Side-chain changes in a minibinder against Jonquetella anthropi YbeY

The target, endoribonuclease YbeY: MKVSLAWEKSEAGGLLEEWLASHQGDLSCVLEELYRENFPESSGWDELEISLQFLDEEAMAALNGQYRGENRPTDVLSFPLWENDGHLELPPAGGVLPLGDLVFCRPVLDANAAAAGTSVQSELALLLAHGALHLIAWDHDTEERRAAMWAVQERYRQRILERAGACVKEG

The starting binder, 70 residues long: MDIFDLLDSERVSRIVLAIRLRKIERLMQYIERVAENKDSDDAEERVEFAEKTLERFIKDALAKLREFLQ

Backbone model:
């Protein structure tokens, strides 16, 4: 099973879009590992497809208000195709399975990276792993689910940075 | 207020609708890919499953559009 990433070019993502393009193969490899370990049904498909988008703060606040009832921007929103009432409802296996869209807000990622003392690429790596889990109907609405999600997304953030960020710039 | 509120509302409506339309587009692409690769015994079942999901998304998109168009 392979993972493919697709996104529409925009100005909202800035340098993160270039980073994604430069490391698409490495990111795909790590996400394949994530799904192999956390989405055993995935073996029935040849390819899983994830679509990425970047929005500015105003657009993200609008979406966050519509979907989560919070009229402010957030770092990422996930729009899984096969989730229904909190459950993953997949078609019969075979071929390419589109999983859905992940929508990011770069200014929020910038702020989070600054607050955590990390790079914005590290924040995007975290949110890619986080979003990948949401696309298969993982959720963090309980303490147990939040702890499980956090452990997985942090492990895969590190794997992303090791492969895609092996040339992480100092300073 | 009305001019700025209207412009902001239209942009928000377009963004919210665009995400719904994107989901519809992805399902249509999935159905098209399945139809092109009819070697699977499950091809008809895959299409039927995706069509049910697509119908739900179309209903949601139409409901949201009706909200915006008044």
């Amino acid at each position: 099973m392979k993972v493919s990433l697709a996104w529409e070019k925009s100005e909202a993502g800035g340098l993160l879009e270039e980073w994604l393009a430069s490391h698409q193969g490495d990111l795909s490899c790590v996400l394949e590992e994530l799904y192999r370990e956390n989405f055993p049904e995935s073996s029935g498909w040849d390819e899983l497809e994830i679509s990425l988008q970047f929005l500015d703060e105003e657009a993200m606040a609008a979406l966050n208000g519509q979907y989560r009832g919070e009229n402010r921007p957030t770092d990422v929103l996930s729009f899984p195709l096969w989730e229904n009432d909190g459950h993953l409802e997949l078609p019969p296996a075979g071929g390419v399975l589109p999983l859905g869209d992940l929508v990011f807000c770069r200014p929020v990622l910038d702020a989070n990276a600054a607050a955590a003392g990390t790079s914005v690429q590290s924040e995007l790596a975290l949110l890619l792993a986080h979003g990948a889990l949401h696309l298969i109907a993982w959720d963090h609405d309980t303490e147990e689910r939040r702890a499980a999600m956090w452990a997985v997304q942090e492990r895969y953030r590190q794997r992303i940075l090791e492969r895609a960020g092996a040339c992480v710039k100092e300073g | 207020m009305d001019i700025f509120d209207l412009l902001d509302s239209e942009r928000v409506s377009r963004i919210v609708l665009a995400i719904r339309l994107r989901k519809i587009e992805r399902l249509m692409q999935y159905i098209e890919r399945v139809a092109e690769n009819k070697d699977s015994d499950d091809a008809e079942e895959r299409v039927e499953f995706a069509e049910k999901t697509l119908e739900r998304f179309i209903k949601d998109a139409l409901a949201k559009l009706r909200e915006f168009l008044q």

The site ran from a helical patch on the target (Glu58 to Tyr67), across strands carrying Ser51, Gln53, Phe79 and Asp101, to loops containing Leu81, Trp82 and Glu89 to Gly95. The binder's first helix lay along this surface, while its second mainly met the loops. Every structure and binding effect here was predicted by computer, not measured. Each design was built from, and compared with, the best one so far, called the incumbent.

1. The Phe49Trp change seemed to hurt predicted binding badly. In the binder's second helix, Phe49 had rested against target Trp82, Glu89, Leu90 and Pro91. With tryptophan there was no reliable pose to inspect, but the larger double ring may have been too bulky for that space. The starting binder stayed the incumbent.

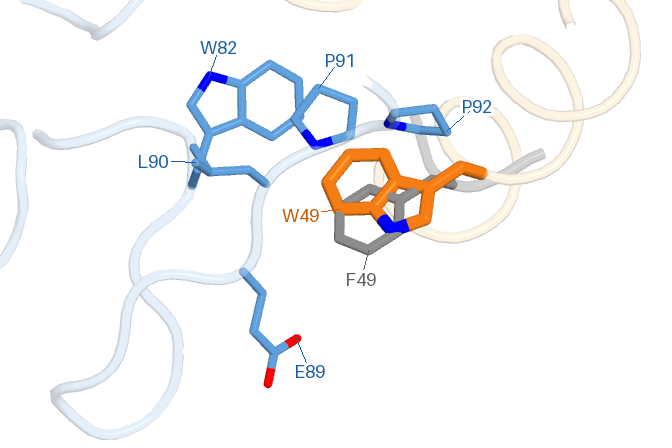
Phe49Trp beside target Trp82 and Glu89 to Pro92, with the old side chain gray, the new one orange and target residues blue. In every panel, a dashed line is a polar contact in that particular model; the text follows the consensus of the predictions, so the two can differ.

2. Thr53Val probably improved binding, going by the prediction. Both side chains, on the second helix, packed against target Trp82. Valine keeps threonine's shape but replaces its hydroxyl with a methyl, which plausibly suited the aromatic neighbor better. Binder Arg26 also reached target Leu81, while binder Asp42 left target Pro92. This became the incumbent.

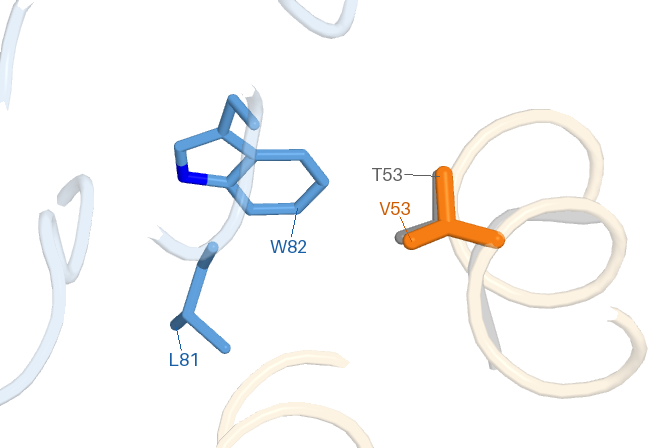
Thr53Val with target Leu81 and Trp82.

3. For Phe49Ile, the predicted outcome against the incumbent was a loss. Isoleucine still touched target Trp82, Leu90 and Pro91, but gave up the ring's contacts with Glu89 and Pro92. A short, branched side chain apparently covered too little of the loop, and the change was dropped.

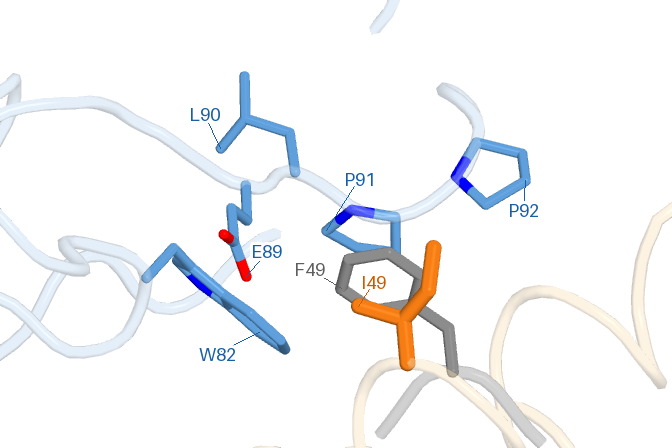
Phe49Ile with target Trp82 and Glu89 to Pro92.

4. The Phe49Tyr change appeared to weaken modelled binding. Tyrosine kept most of the ring's packing and traded its packing on target Glu89 for a hydrogen bond to that residue's backbone. Elsewhere, binder Ile19 lost target Tyr67 and binder Arg26 lost target Leu81. Accommodating the hydroxyl may have cost more than the bond returned, so phenylalanine stayed.

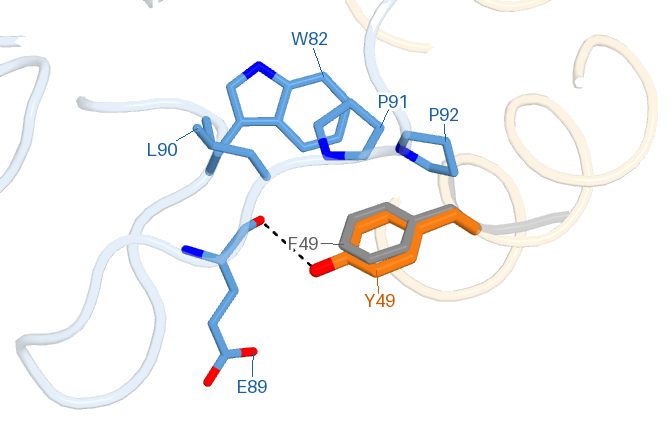
Phe49Tyr with target Trp82 and Glu89 to Pro92.

5. Ile15Val with Tyr30Gln was predicted to impair binding severely. Both sat on the first helix, where Ile15 had packed on target Ala59 and Leu63, and Tyr30 on target Trp82, Pro91 and Pro98. No dependable pose emerged. Losing an aromatic ring among tryptophan and prolines was the more drastic chemistry, but this design could not separate the changes. Neither was kept.

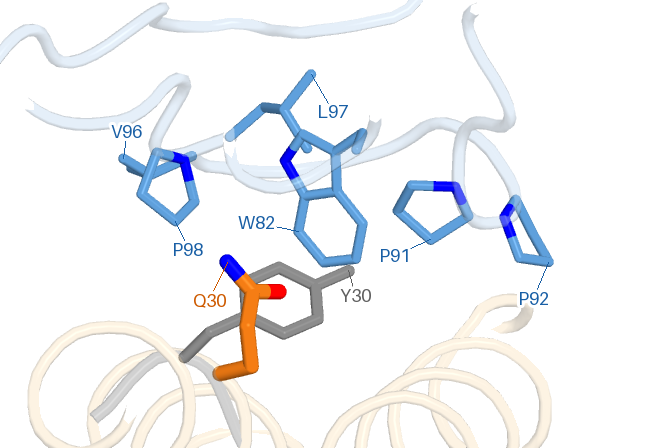
Tyr30Gln, laid onto the earlier design's pose, with target Trp82, Pro91, Pro92 and Val96 to Pro98.

6. With Phe57Leu, the computed outcome was a wash. Phenylalanine on the second helix had packed against target Leu81, which leucine only grazed. Binder Lys23 meanwhile gained contact with target Phe79 and a hydrogen bond to the backbone of target Pro80. Either that compensated or the ring had contributed little. The incumbent stood.

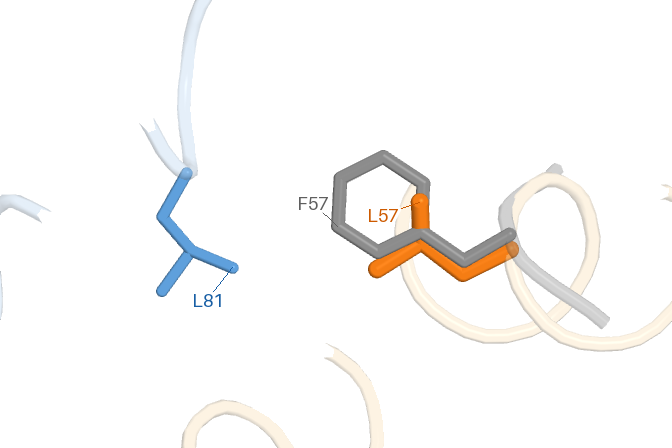
Phe57Leu with target Leu81.

7. Val16Ser and Phe49Met together seemed to do heavy damage to predicted binding. On the first helix, serine still touched target Gln66, as valine had. Methionine held target Glu89, Leu90 and Pro91 but lost Trp82 and Pro92. The earlier replacements of Phe49 made it a suspect, although serine's weaker preference for helices could also have mattered. Both were discarded.

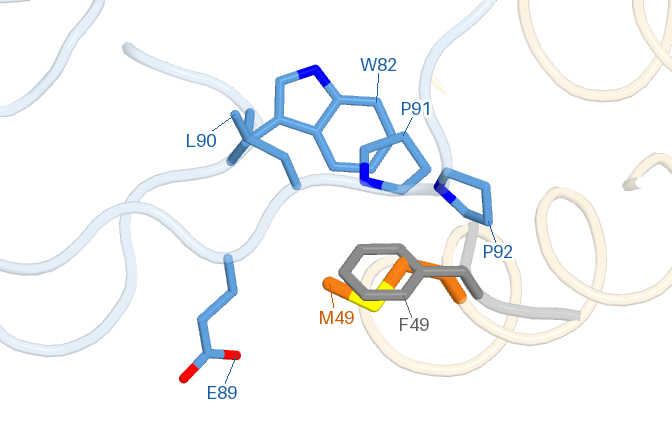
Phe49Met with target Trp82 and Glu89 to Pro92.

8. Phe49Leu likely impaired binding, according to the model. Like isoleucine, leucine retained target Trp82, Leu90 and Pro91 while losing Glu89 and Pro92, and contacts along the binder's first helix shifted. Taken together, the variants suggested that this spot wanted phenylalanine's particular size and flat, nonpolar shape. The incumbent kept it.

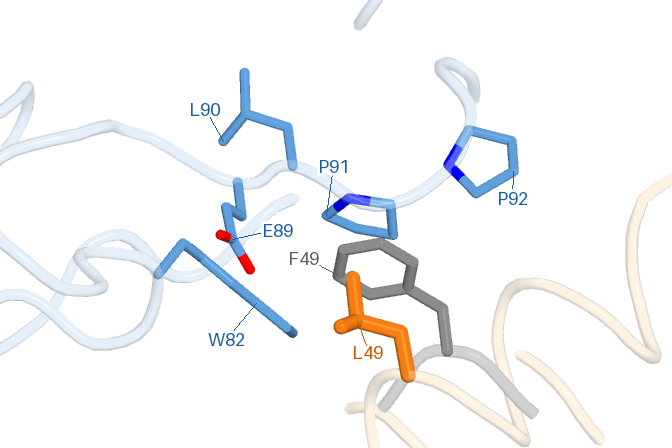
Phe49Leu with target Trp82 and Glu89 to Pro92.

9. For Phe4Thr plus Tyr30Met, the predicted result was a large loss. Phe4, early in the first helix, had no lasting target contact, whereas Tyr30 had lain against target Trp82, Pro91 and Pro98. The complex could not be modelled with confidence. Suspicion again fell on losing the tyrosine ring, though the second change left that uncertain. The pair was set aside.

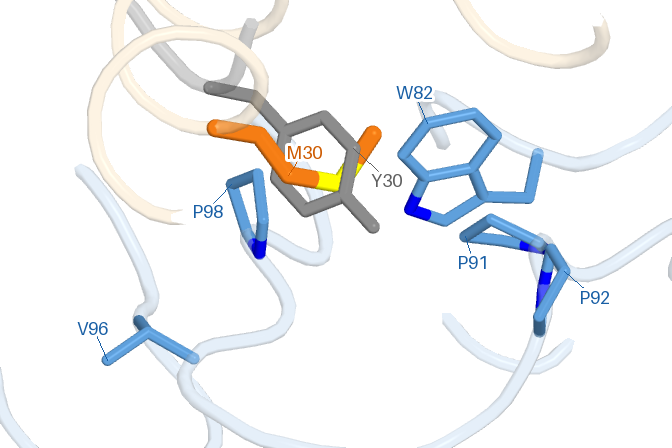
Tyr30Met with target Trp82, Pro91, Pro92, Val96 and Pro98.

10. The Phe4Glu change seemed to do nothing to predicted binding. Neither side chain held a steady contact with the target. That this position accepted even a charge pointed further toward Tyr30Met as the trouble in design 9, although threonine itself was never tried alone. The incumbent was unchanged.

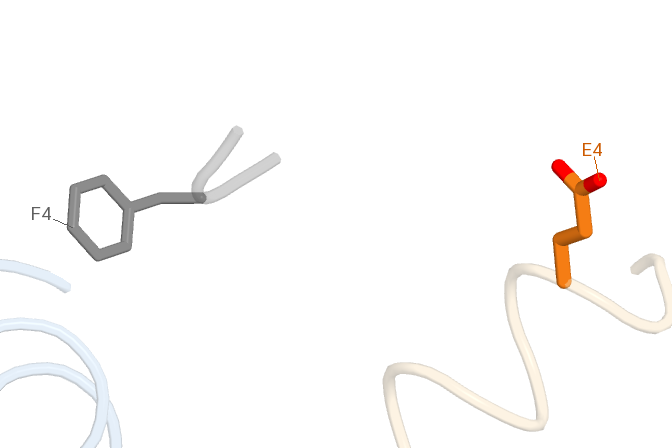
Phe4Glu, with the old binder laid onto the new pose and no target residue near enough to draw.

11. Lys23Met was predicted to improve binding. In the middle of the first helix, lysine had packed on target Leu81. Methionine kept that contact and added target Phe79. It offers similar reach without a charged tip, which probably suited these two hydrophobic residues better. This design became the incumbent.

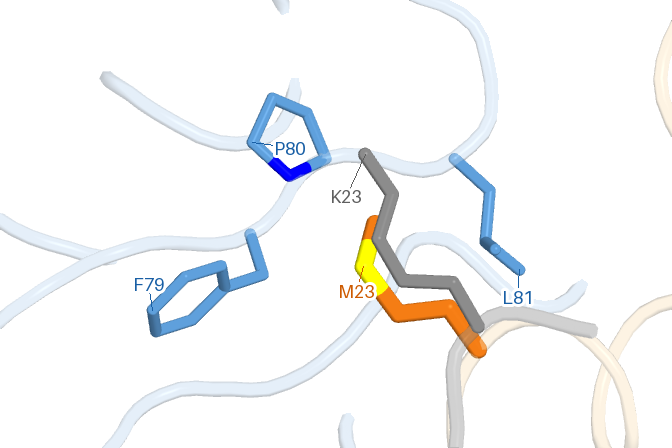
Lys23Met with target Phe79, Pro80 and Leu81.

12. For Ile19Gln with Lys64Phe, the computed outcome was a gain. On the first helix, Ile19 had packed against target Leu63, Tyr67 and Phe79. Glutamine lost Tyr67 but kept the other two and hydrogen-bonded to target Gln53 and Asp101, apparently fitting a border between nonpolar and polar surface. On the second helix, Phe64 packed on target Gln66, which lysine had only brushed. Binder Met23 also reached target Asp101. Either change could have been responsible, and both entered the incumbent.

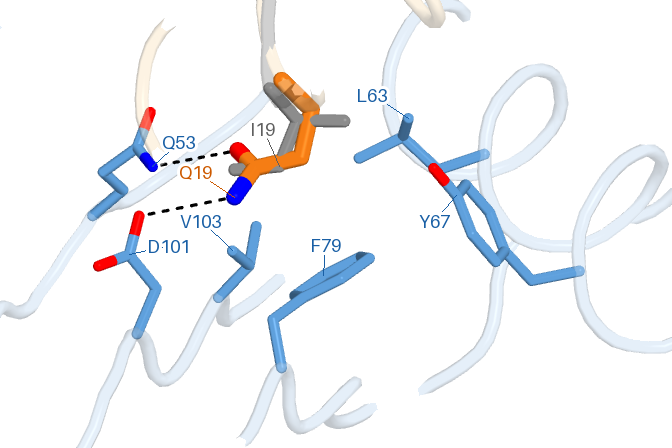
Ile19Gln with target Gln53, Leu63, Tyr67, Phe79, Asp101 and Val103.

13. The Arg26Ala change appeared to leave modelled binding where it was. This first-helix arginine had made a hydrogen bond to target Ser51 and a salt bridge to target Asp101, while alanine kept only the packing on target Leu81. Binder Arg22, a turn away, gave up its hydrogen bond to target Gln53 and took over both interactions, which may explain the tolerance. Arg26 was retained.

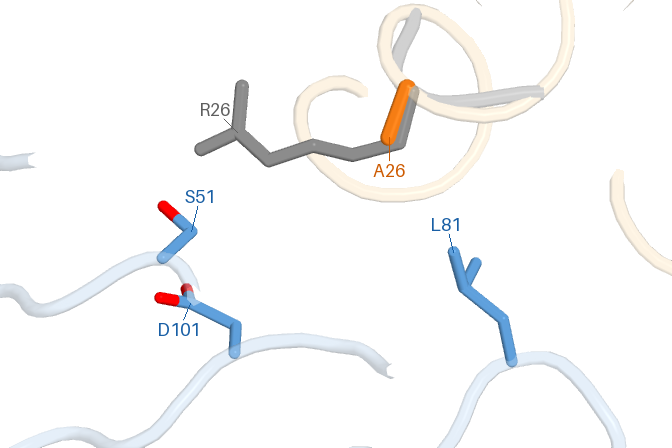
Arg26Ala with target Ser51, Leu81 and Asp101.

14. Asp42Phe probably made no difference to binding, as computed. From a binder loop, aspartate had only skimmed target Pro92 and Ala93. Phenylalanine packed on Pro92, but a contact at the rim may have buried too little surface to matter. It was not carried forward.

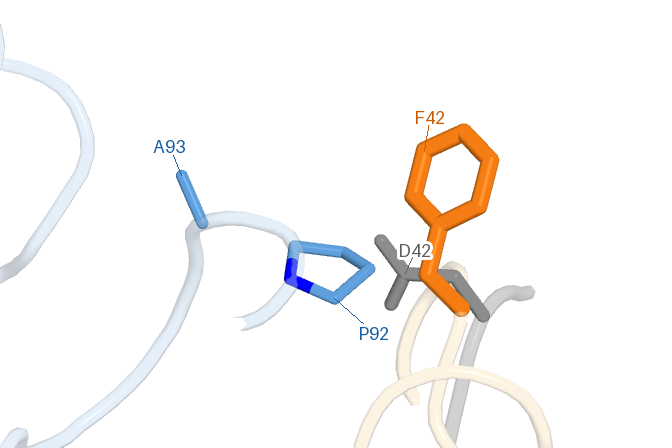
Asp42Phe with target Pro92 and Ala93.

15. For Glu48Ala, the predicted outcome against the incumbent was a draw. Although next to Phe49 in the binder's second helix, this position made no persistent target contact with either side chain, so there was presumably little to gain or lose. Glutamate stayed.

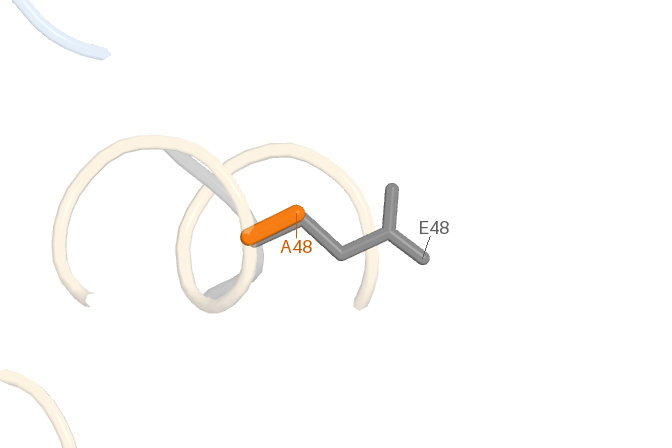
Glu48Ala, with no target residue close enough to show.

16. The Asp60Gln change seemed to have no effect on predicted binding. Neither residue engaged the target steadily from this spot on the second helix. Elsewhere, binder Leu7 met target Glu58 and binder Asp8 no longer sat near that like charge, without evident benefit. The incumbent held.

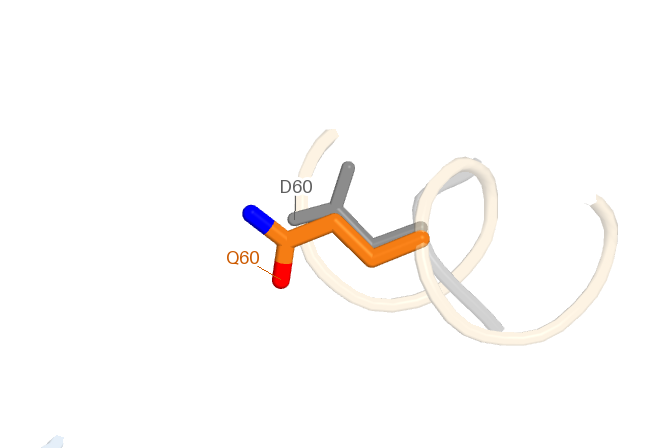
Asp60Gln, with no target residue within drawing range.

17. Ile15Val alone made no appreciable difference to computed binding. Valine, one carbon smaller, preserved isoleucine's packing on target Ala59, Ala62 and Leu63, and binder Arg11 gained a salt bridge to target Asp56. Although the background had changed since design 5, this implicated Tyr30Gln in that earlier loss. Isoleucine was kept.

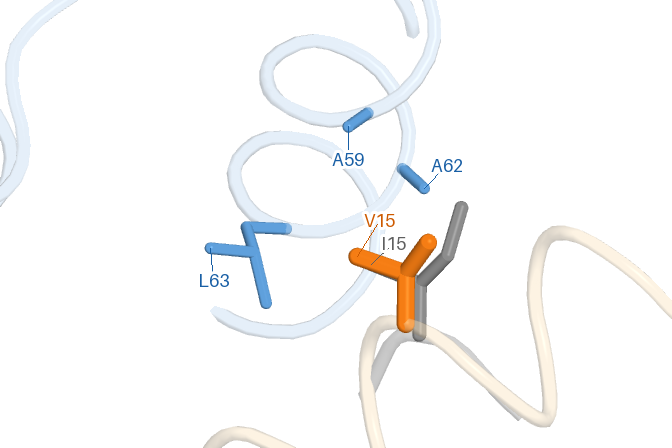
Ile15Val with target Ala59, Ala62 and Leu63.

The best overall was design 12, carrying Ile19Gln, Lys23Met, Thr53Val and Lys64Phe. Its interface was modelled confidently, and it was predicted to bind far better than the starting binder.

Its sequence: MDIFDLLDSERVSRIVLAQRLRMIERLMQYIERVAENKDSDDAEERVEFAEKVLERFIKDALAFLREFLQ

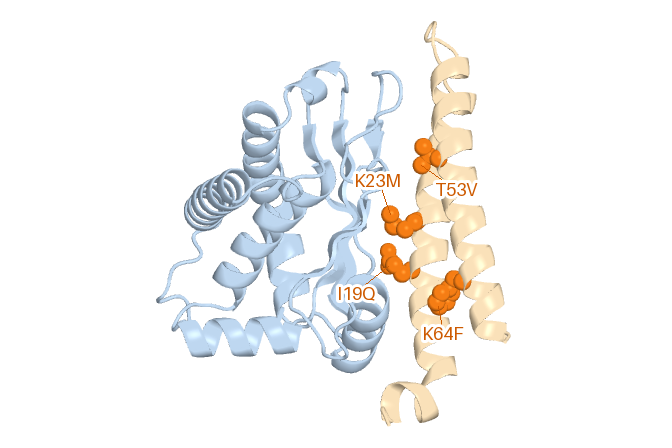
The final complex, with the target pale blue, the binder pale orange and side chains that differ from the start as orange spheres.

For this target, the predictions favored aromatic packing around its Trp82 and Pro91. Binder position 49 did best with phenylalanine, ahead of larger, more polar and aliphatic alternatives. Tyr30 also looked essential, though it was only replaced alongside other changes. Along the target's Phe79, Leu81 and Trp82, nonpolar side chains were preferred: methionine over lysine at binder position 23, and valine over threonine at 53.

The models also favored Gln19, hydrogen-bonding to target Gln53 and Asp101, together with Phe64 against target Gln66, but only as a pair were they tested. An arginine, at binder position 26 or 22, served target Ser51 and Asp101, and either isoleucine or valine sufficed at 15. The changes tried singly at binder positions 4, 42, 48, 57 and 60 offered no predicted gain. The main things to avoid were replacing the rings at 30 and 49, and leaving polar groups against the target's hydrophobic patch.